The target was a DUF3896 family protein from Robertmurraya, possibly just one domain of it.

Target sequence: MEYKERVFVMNYDEIKHDITLKIEGLQKRLDDPDLTPSESEMIQNMIDNYQYISELAEMNHYHRGLL

Starting nanobody, numbered sequentially along the chain: QVQLVESGGGLVQAGGSLRLSCAASGRTLSPYFMGWFRQAQGKEREFVATILWSNGFIYYTNSVKGRFTISRDDATNTVYLQMNSLKPEDTAIYYCAATRLRRGGSSSGPSAISYWGQGTQVTVSS

Predicted complex (target, then binder):
Amino acid sequence: MEYKERVFVMNYDEIKHDITLKIEGLQKRLDDPDLTPSESEMIQNMIDNYQYISELAEMNHYHRGLL
Amino acid sequence: QVQLVESGGGLVQAGGSLRLSCAASGRTLSPYFMGWFRQAQGKEREFVATILWSNGFIYYTNSVKGRFTISRDDATNTVYLQMNSLKPEDTAIYYCAATRLRRGGSSSGPSAISYWGQGTQVTVSS
Repeated sequence: MEYKERVFVMNYDEIKHDITLKIEGLQKRLDDPDLTPSESEMIQNMIDNYQYISELAEMNHYHRGLL
Repeated sequence: QVQLVESGGGLVQAGGSLRLSCAASGRTLSPYFMGWFRQAQGKEREFVATILWSNGFIYYTNSVKGRFTISRDDATNTVYLQMNSLKPEDTAIYYCAATRLRRGGSSSGPSAISYWGQGTQVTVSS
């Protein structure tokens, strides 16, 4: 049986976990009733950027590039 | 098409520093995440750091946070990775990558195209 690198699996899982926590914190900030529309948009953009990084890490982790 | 050329790899003692460069040519970089992946012998490729070209948004994997710094130079279309406090476990081939943002009027499919450099070897001796 081929040895699976726990460090490699943990890197991907760690990134997804870290990003999940960051997004959860940002979503709680969106619940602040005192936010301006500009602040709300800025927070949503940060959430979108973290979501993209999670997808990028997953896609490039499994694919090794495109042909 | 985006062409990527890495440089700056080498052999260094633990605790030392190296600076990797990745020069990009071809298309505009504004819709791209630029970044670094690495692959150690016998392991799968892992994410290291990325920067969104348009606004400078940066993300690091935890194992390099505080030690590595990614940056960009718009004038030369170059992304850098400053690697400080290097450890033997940082030994790997480092690949520059450019990944186009999925959102650009398309929600899936080929819009997730990534370009890769040839890689540059980093070896950290204990």

Binding was never measured, and all the structures and outcomes described here are computational predictions.

The first design carried Y59F in the binder's CDR2, and its predicted affinity sank below that of the starting nanobody. Tyr59 had rested against the target's Ile15, Ile19, Tyr50 and Ile53 while forming a hydrogen bond to Asp18. With phenylalanine there, the complex could not be modelled with confidence. The two side chains differ only by a hydroxyl group, so the bond to Asp18 probably helped to fix the ring in place on this greasy patch. The starting sequence remained the current lead.

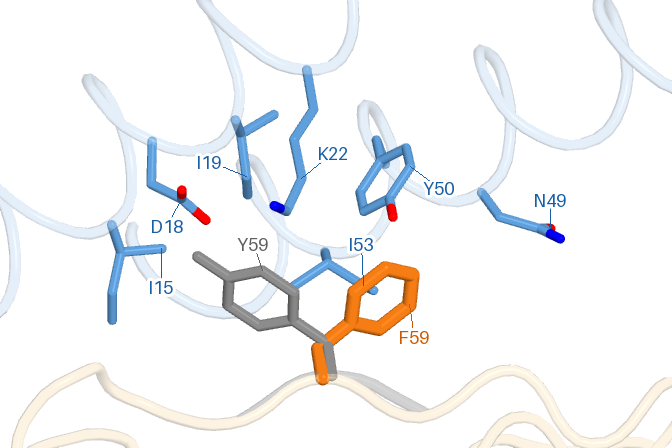
Y59F laid onto the earlier pose, with the old side chain in gray, the new one in orange and target residues, including Ile15, Asp18, Ile19, Tyr50 and Ile53, in blue. These views use one predicted model apiece and draw its polar contacts as dashes; a bond that most other predictions lack is treated as absent in the text.

N55G, also in CDR2, was predicted to leave the binder about as able to bind the target as before. Asn55 had only grazed the target's Asn49, and glycine made no lasting contact. Elsewhere, the binder's Phe33 gained contact with Asn49 and lost it with Leu56. Removing a side chain that did so little seemed to cost little, and the mutation was not kept.

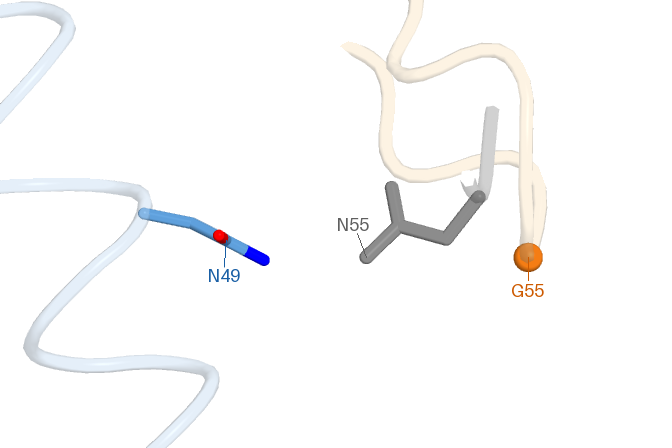
N55G beside the target's Asn49.

The next design paired L52R in CDR2 with L101R in CDR3, and the computed effect on binding was favorable. Leu52 had hardly reached the target's Asn49, whereas Arg52 hydrogen-bonded to it and formed a salt bridge with Asp48. Leu101 had simply leaned on the target's Tyr52. Arg101 kept that packing and added a backbone hydrogen bond with Tyr52 and salt bridges to Asp48 and Glu55. The binder's Thr50 lost its packing against Ile53.

Arginine suits an aromatic residue flanked by acids, because its long stem can lie on the ring while its charged tip reaches the carboxylates. The credit could not be divided between the mutations here, and both were carried forward in the new lead.

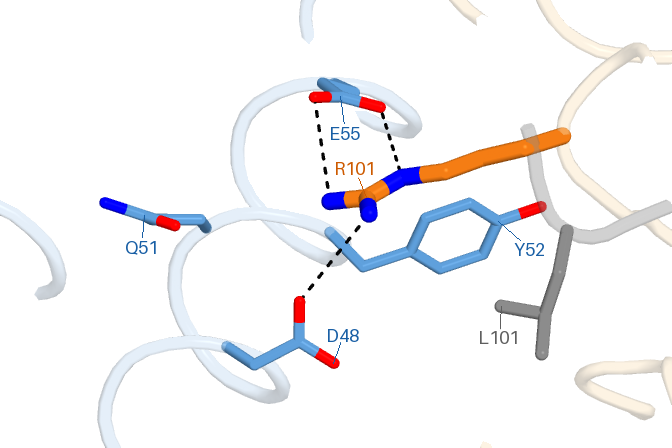
L101R with the target's Asp48, Gln51, Tyr52 and Glu55.

Grafting F33L onto CDR1 of the current lead greatly improved its predicted grip on the target. In that lead, Phe33 had touched the target's Tyr52 and Ile53; Leu33 held both and also reached Leu56. Nearby, the binder's Pro31 gained a backbone hydrogen bond with the target's Tyr52, Arg52 settled against the same ring, and Thr50 regained Ile53. A smaller residue thus made more contact, perhaps because a branched, flexible side chain fitted this hydrophobic stretch of helix better than a rigid ring and let its neighbors close in. This design became the lead.

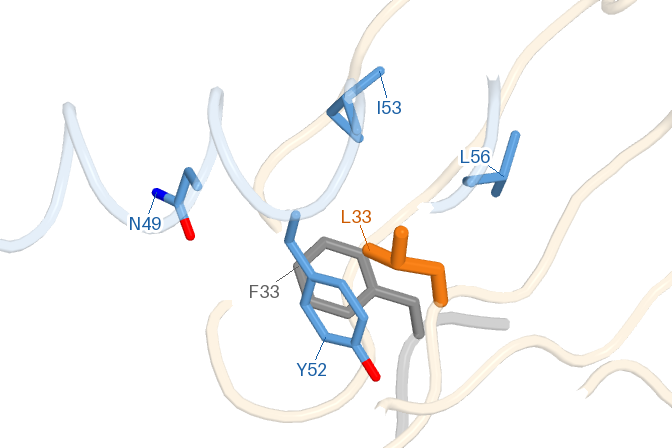
F33L with the target's Asn49, Tyr52, Ile53 and Leu56.

With P110I and S111V together in CDR3, predicted binding moved sharply downward. Pro110 had sat against the target's Met59 and His63, but isoleucine found no stable partner. Ser111 had brushed Glu55, and valine merely brushed Leu66. The binder's Ala112 picked up Met59, while framework Arg45 lost a backbone hydrogen bond with Asn60. Trading a proline and a small serine for adjacent beta-branched residues may have reshaped the loop, although neither mutation was tested alone. Both were dropped.

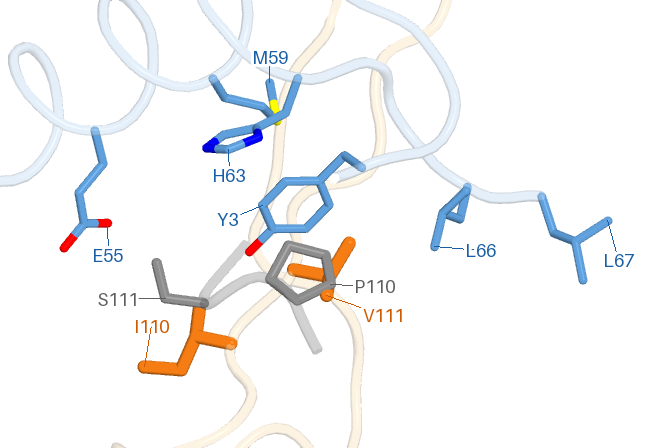
P110I and S111V near the target's Glu55, Met59, His63 and Leu66.

When F57Y in CDR2 was combined with R101T in CDR3, predicted binding went down steeply. Phe57 had lain against the target's Asn49 and Tyr50, and Arg101 had engaged Asp48, Tyr52 and Glu55. No reliable pose emerged for the variant, so its contacts could not be read. Threonine is too short and lacks the charge to replace those salt bridges, but this design could not show which mutation did the damage. The lead was unchanged.

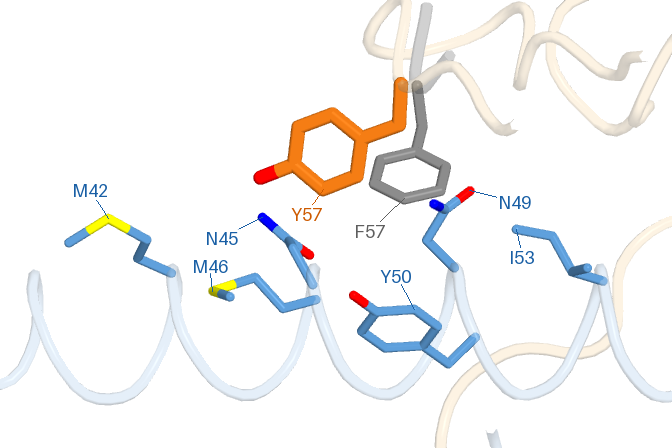
F57Y near the target's Met46, Asn49, Tyr50 and Ile53.

The affinity of the R100I variant, another CDR3 change, was predicted to fall far below the current lead's. Arg100 had made only glancing contact with the target's Tyr52, yet the isoleucine version gave no trustworthy pose. The contacts did not explain so large a loss. Arg100 may have supported the shape of the loop or contributed positive charge near an acidic surface, and it was retained.

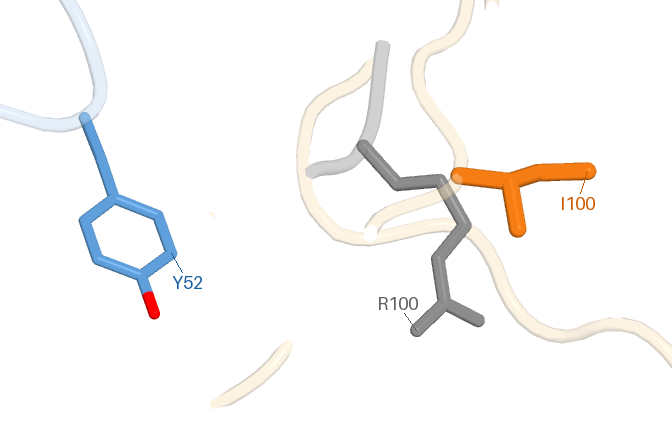
R100I beside the target's Tyr52.

F57L and Y59K together were expected to leave the binder much less able to bind. Phe57 had covered the target's Asn49 and Tyr50, while Tyr59 had spanned Ile15, Asp18, Ile19, Tyr50 and Ile53 and hydrogen-bonded to Asp18. The variant could not be placed with confidence. Lysine might in principle pair with Asp18, but it would also bring a charge onto a largely nonpolar patch, and the design removed both aromatic rings at once. Neither mutation was kept.

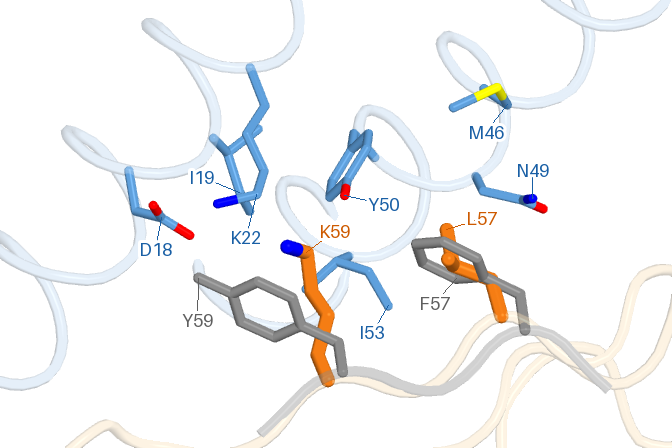
F57L and Y59K laid onto the earlier pose, near the target's Asp18, Ile19, Asn49, Tyr50 and Ile53.

The modelled effect of A112L in CDR3 was favorable. Ala112 had scarcely reached the target's Met59, whereas leucine packed against Glu55, Leu56 and Met59. Framework Phe47 also gained Ile53. In exchange, the binder's Thr50 lost its packing on Ile53, Tyr59 its packing on Asp18 (though not the hydrogen bond), and Thr99 a backbone hydrogen bond with Tyr52. The larger side chain probably covered hydrophobic surface that alanine had left open, which would have outweighed those losses. A112L joined the lead.

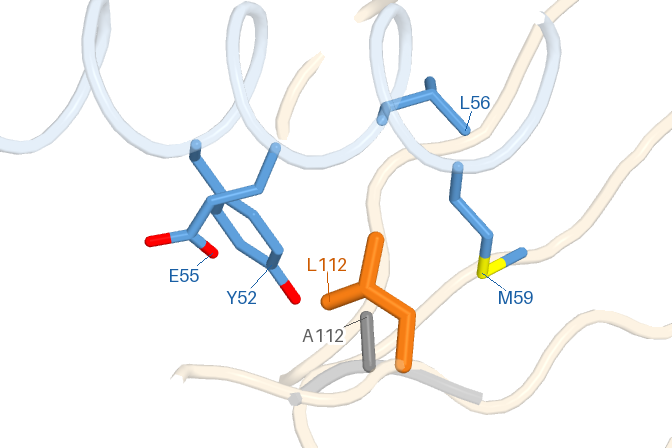
A112L with the target's Tyr52, Glu55, Leu56 and Met59.

Grafting R100I onto this updated lead greatly loosened its predicted grip. As before, Arg100 had only skimmed the target's Tyr52, and the variant yielded no dependable pose. The cause remained unexplained by the contacts, but the repeat showed that a residue can matter while hardly touching the target. Arg100 stayed.

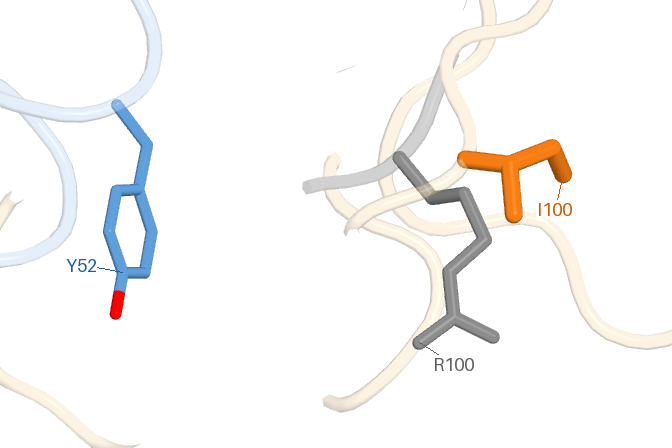
R100I next to the target's Tyr52.

R101L, which restored the original residue, sent predicted binding sharply downward. Leucine packed against the target's Tyr52, Glu55 and Leu56, but the salt bridges from Arg101 to Asp48 and Glu55 disappeared, along with its backbone hydrogen bond with Tyr52. The binder's Arg52 also lost its bridge to Asp48, and Phe47 lost Ile53. This reversal isolated one half of the earlier arginine pair. It suggested that hydrophobic contact could not substitute for charge at position 101, and that Arg101 helped to hold Arg52 in place. The arginine was retained.

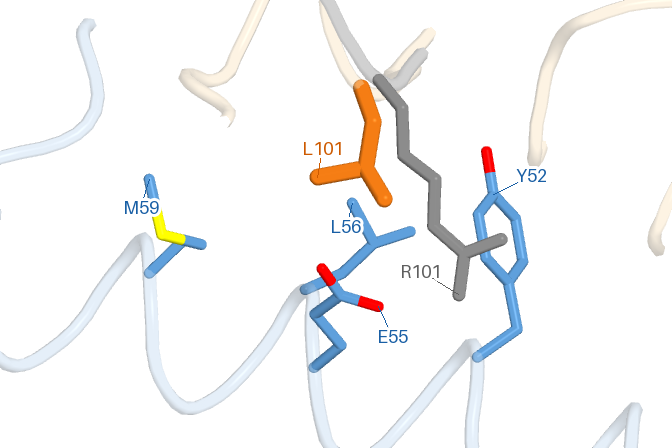
R101L, with the old binder laid onto the new pose, near the target's Tyr52, Glu55, Leu56 and Met59.

When L33E was made in CDR1, computed binding went down by a wide margin. Leu33 had touched the target's Tyr52, Ile53 and Leu56, and glutamate kept only Tyr52, although the binder's Thr99 recovered its backbone hydrogen bond with that residue. A carboxylate is costly to bury against nonpolar side chains, and the nearby Asp48 and Glu55 of the target may have repelled it as well. The mutation was discarded.

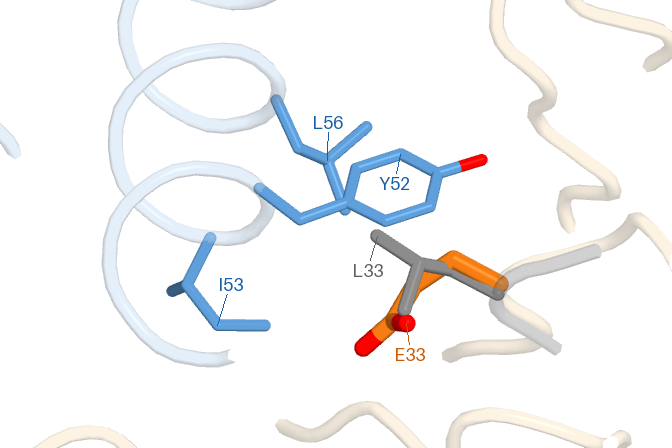
L33E with the target's Tyr52, Ile53 and Leu56.

With F57Y on its own, predicted affinity sank far below the current lead's. Phe57 had rested on the target's Asn49 and Tyr50, and the tyrosine variant had no convincing pose. This mutation was therefore enough to cause a large loss without R101T. The added hydroxyl may have lacked room or a bonding partner, though no contacts were available to confirm it. Position 57 thus preferred phenylalanine, where nearby position 59 had preferred tyrosine, and the lead stood.

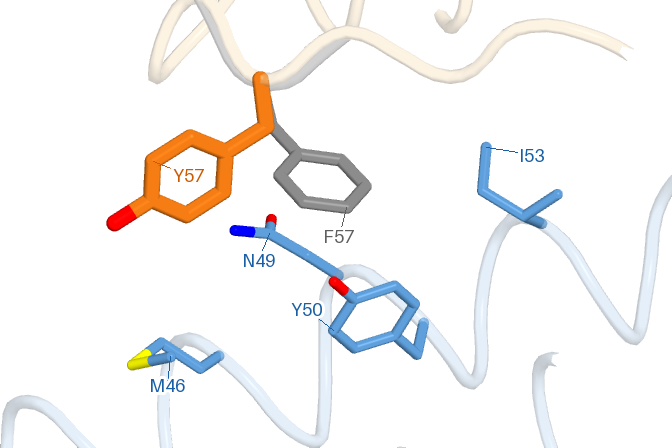
F57Y laid onto the earlier pose, near the target's Met46, Asn49, Tyr50 and Ile53.

L33N in CDR1 with T99W in CDR3 was predicted to leave the binder far less able to bind. Asn33 gave up leucine's packing on the target's Tyr52, Ile53 and Leu56 for a hydrogen bond to Glu55. Thr99 had touched Leu56, while Trp99 instead hydrogen-bonded to Glu55 and lay against Met59. The binder's Pro31 lost its bond with Tyr52, Phe47 lost Ile53, and Tyr59 lost Ile15. The new polar contacts apparently could not repay the lost hydrophobic packing, although the blame could not be assigned to either mutation. Both were left behind.

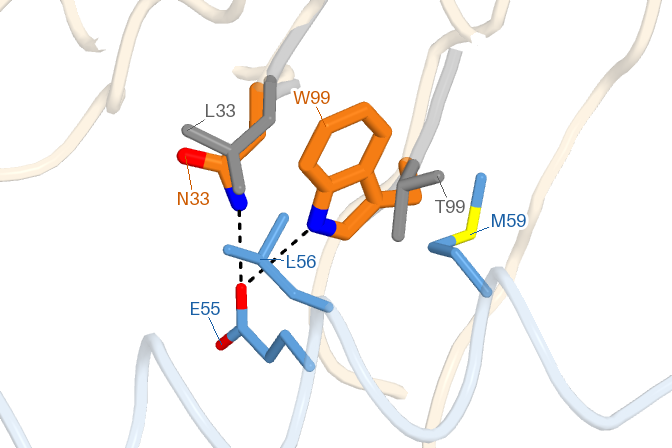
L33N and T99W, with the old binder laid onto the new pose, near the target's Glu55, Leu56 and Met59.

The predicted effect of F57P combined with R101S was strongly detrimental. The mutations removed the ring that had lain on the target's Asn49 and Tyr50 and the arginine that had engaged Asp48, Tyr52 and Glu55, and the resulting pose was too uncertain to interpret. Proline also constrains the backbone, and serine cannot form a salt bridge. Since both positions had proved sensitive alone, either change might have sufficed. The lead was kept as it was.

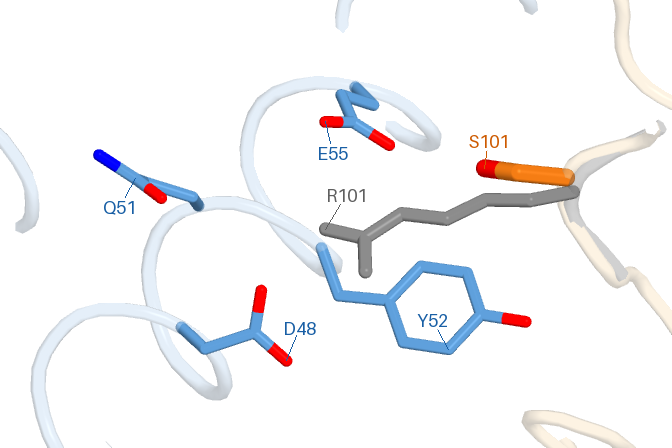
R101S laid onto the earlier pose, near the target's Asp48, Gln51, Tyr52 and Glu55.

Grafting L33P onto the current lead markedly loosened its modelled grip. Proline kept contact with the target's Tyr52 but, unlike leucine, missed Ile53 and Leu56. The binder's Pro31 and Arg101 lost their backbone hydrogen bonds with Tyr52, and Phe47 lost Ile53 while Thr50 regained it. Being nonpolar was evidently not enough here: proline was probably too short, and may have distorted the CDR1 backbone. Leu33 was retained.

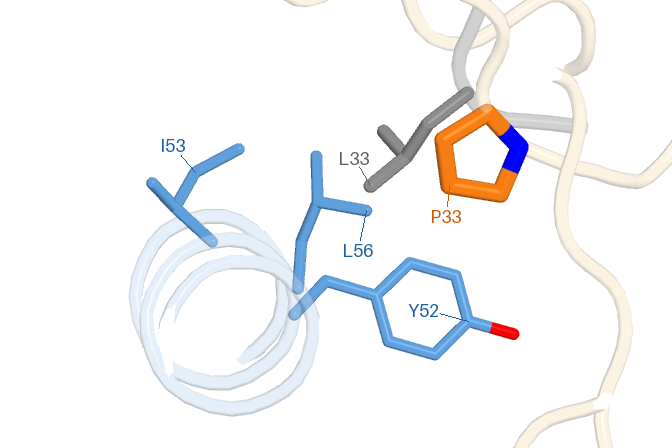
L33P with the target's Tyr52, Ile53 and Leu56.

For F57S with Y59M, the direction of predicted binding was steeply downward. The binder shifted on the target. Ser57 left Asn49 and Tyr50 for packing and a backbone hydrogen bond with Tyr52. Met59 of the binder touched the target's Lys4, Tyr52 and Ile53, giving up tyrosine's contacts with Ile15, Asp18, Ile19 and Tyr50. The binder's Tyr32 gained Glu55 and Phe37 gained the target's Met59, but Leu33 lost Ile53 and Leu56, and Pro31 lost its bond with Tyr52. The aromatic pair in CDR2 seemed to have set the binder's position, and this design was not adopted.

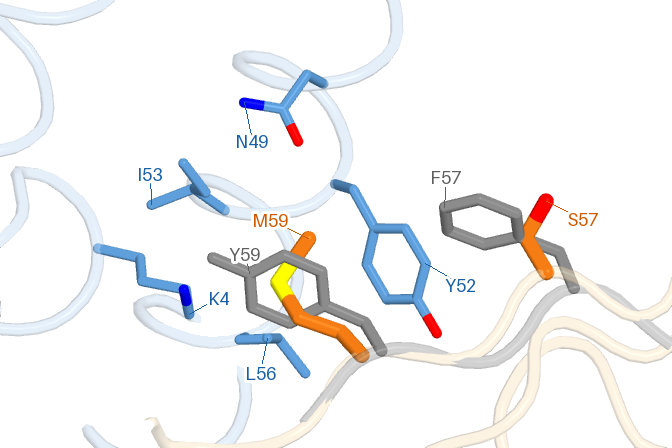
F57S and Y59M, with the old binder laid onto the new pose, near the target's Lys4, Asn49, Tyr52, Ile53 and Leu56.

When T50Q was made in CDR2, predicted binding went down. Thr50 had lightly touched the target's Ile53 and Leu56, and glutamine packed more fully on Ile53, so the contacts alone did not account for the decline. One possibility is that the longer side chain crowded its neighbors or placed an unsatisfied amide in a hydrophobic spot. Threonine was kept.

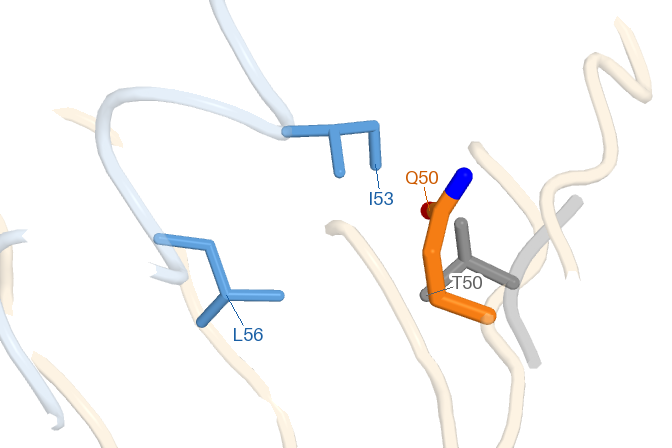
T50Q with the target's Ile53 and Leu56.

The best design overall carried F33L, L52R, L101R and A112L. It was predicted to bind far better than the starting nanobody, and its interface was modelled with confidence.

Final sequence: QVQLVESGGGLVQAGGSLRLSCAASGRTLSPYLMGWFRQAQGKEREFVATIRWSNGFIYYTNSVKGRFTISRDDATNTVYLQMNSLKPEDTAIYYCAATRRRRGGSSSGPSLISYWGQGTQVTVSS

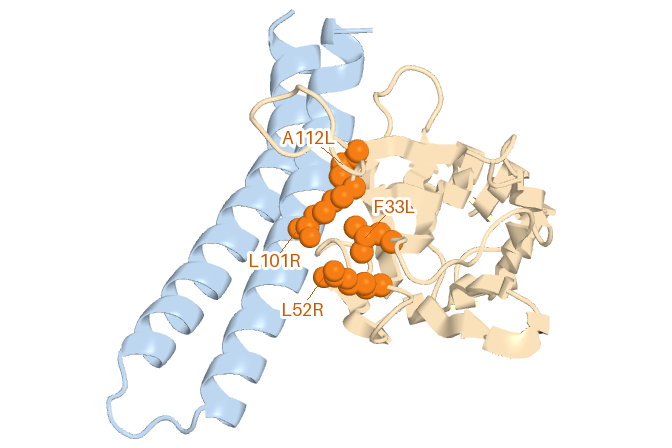
The whole final complex, with the target in pale blue, the binder in pale orange and the side chains that differ from the start as orange spheres.

The predictions favored a binder that covered the target's hydrophobic helical face, around Tyr52, Ile53, Leu56 and Met59, with well-fitted nonpolar side chains. Leucine did this best among the residues tried at binder positions 33 and 112, alongside framework Phe37 and Phe47, whose contacts persisted but which were never mutated. The target's acidic Asp48 and Glu55 called for a long, positively charged side chain at binder position 101, accompanied by Arg52, whose separate contribution was not tested. In CDR2, the predictions favored phenylalanine at 57 against the target's Asn49 and Tyr50, and tyrosine at 59, with its ring on Ile15, Ile19, Tyr50 and Ile53 and its hydroxyl available to Asp18.

They argued against charged or short residues at binder position 33, loss of the charge at 101, glutamine at 50, and even the gain or loss of a hydroxyl at 57 or 59. They also favored leaving Arg100 and the Pro110–Ser111 pair intact, while position 55 tolerated glycine. Throughout, extra contact helped predicted binding only when its chemistry matched the target and the main anchors stayed in place.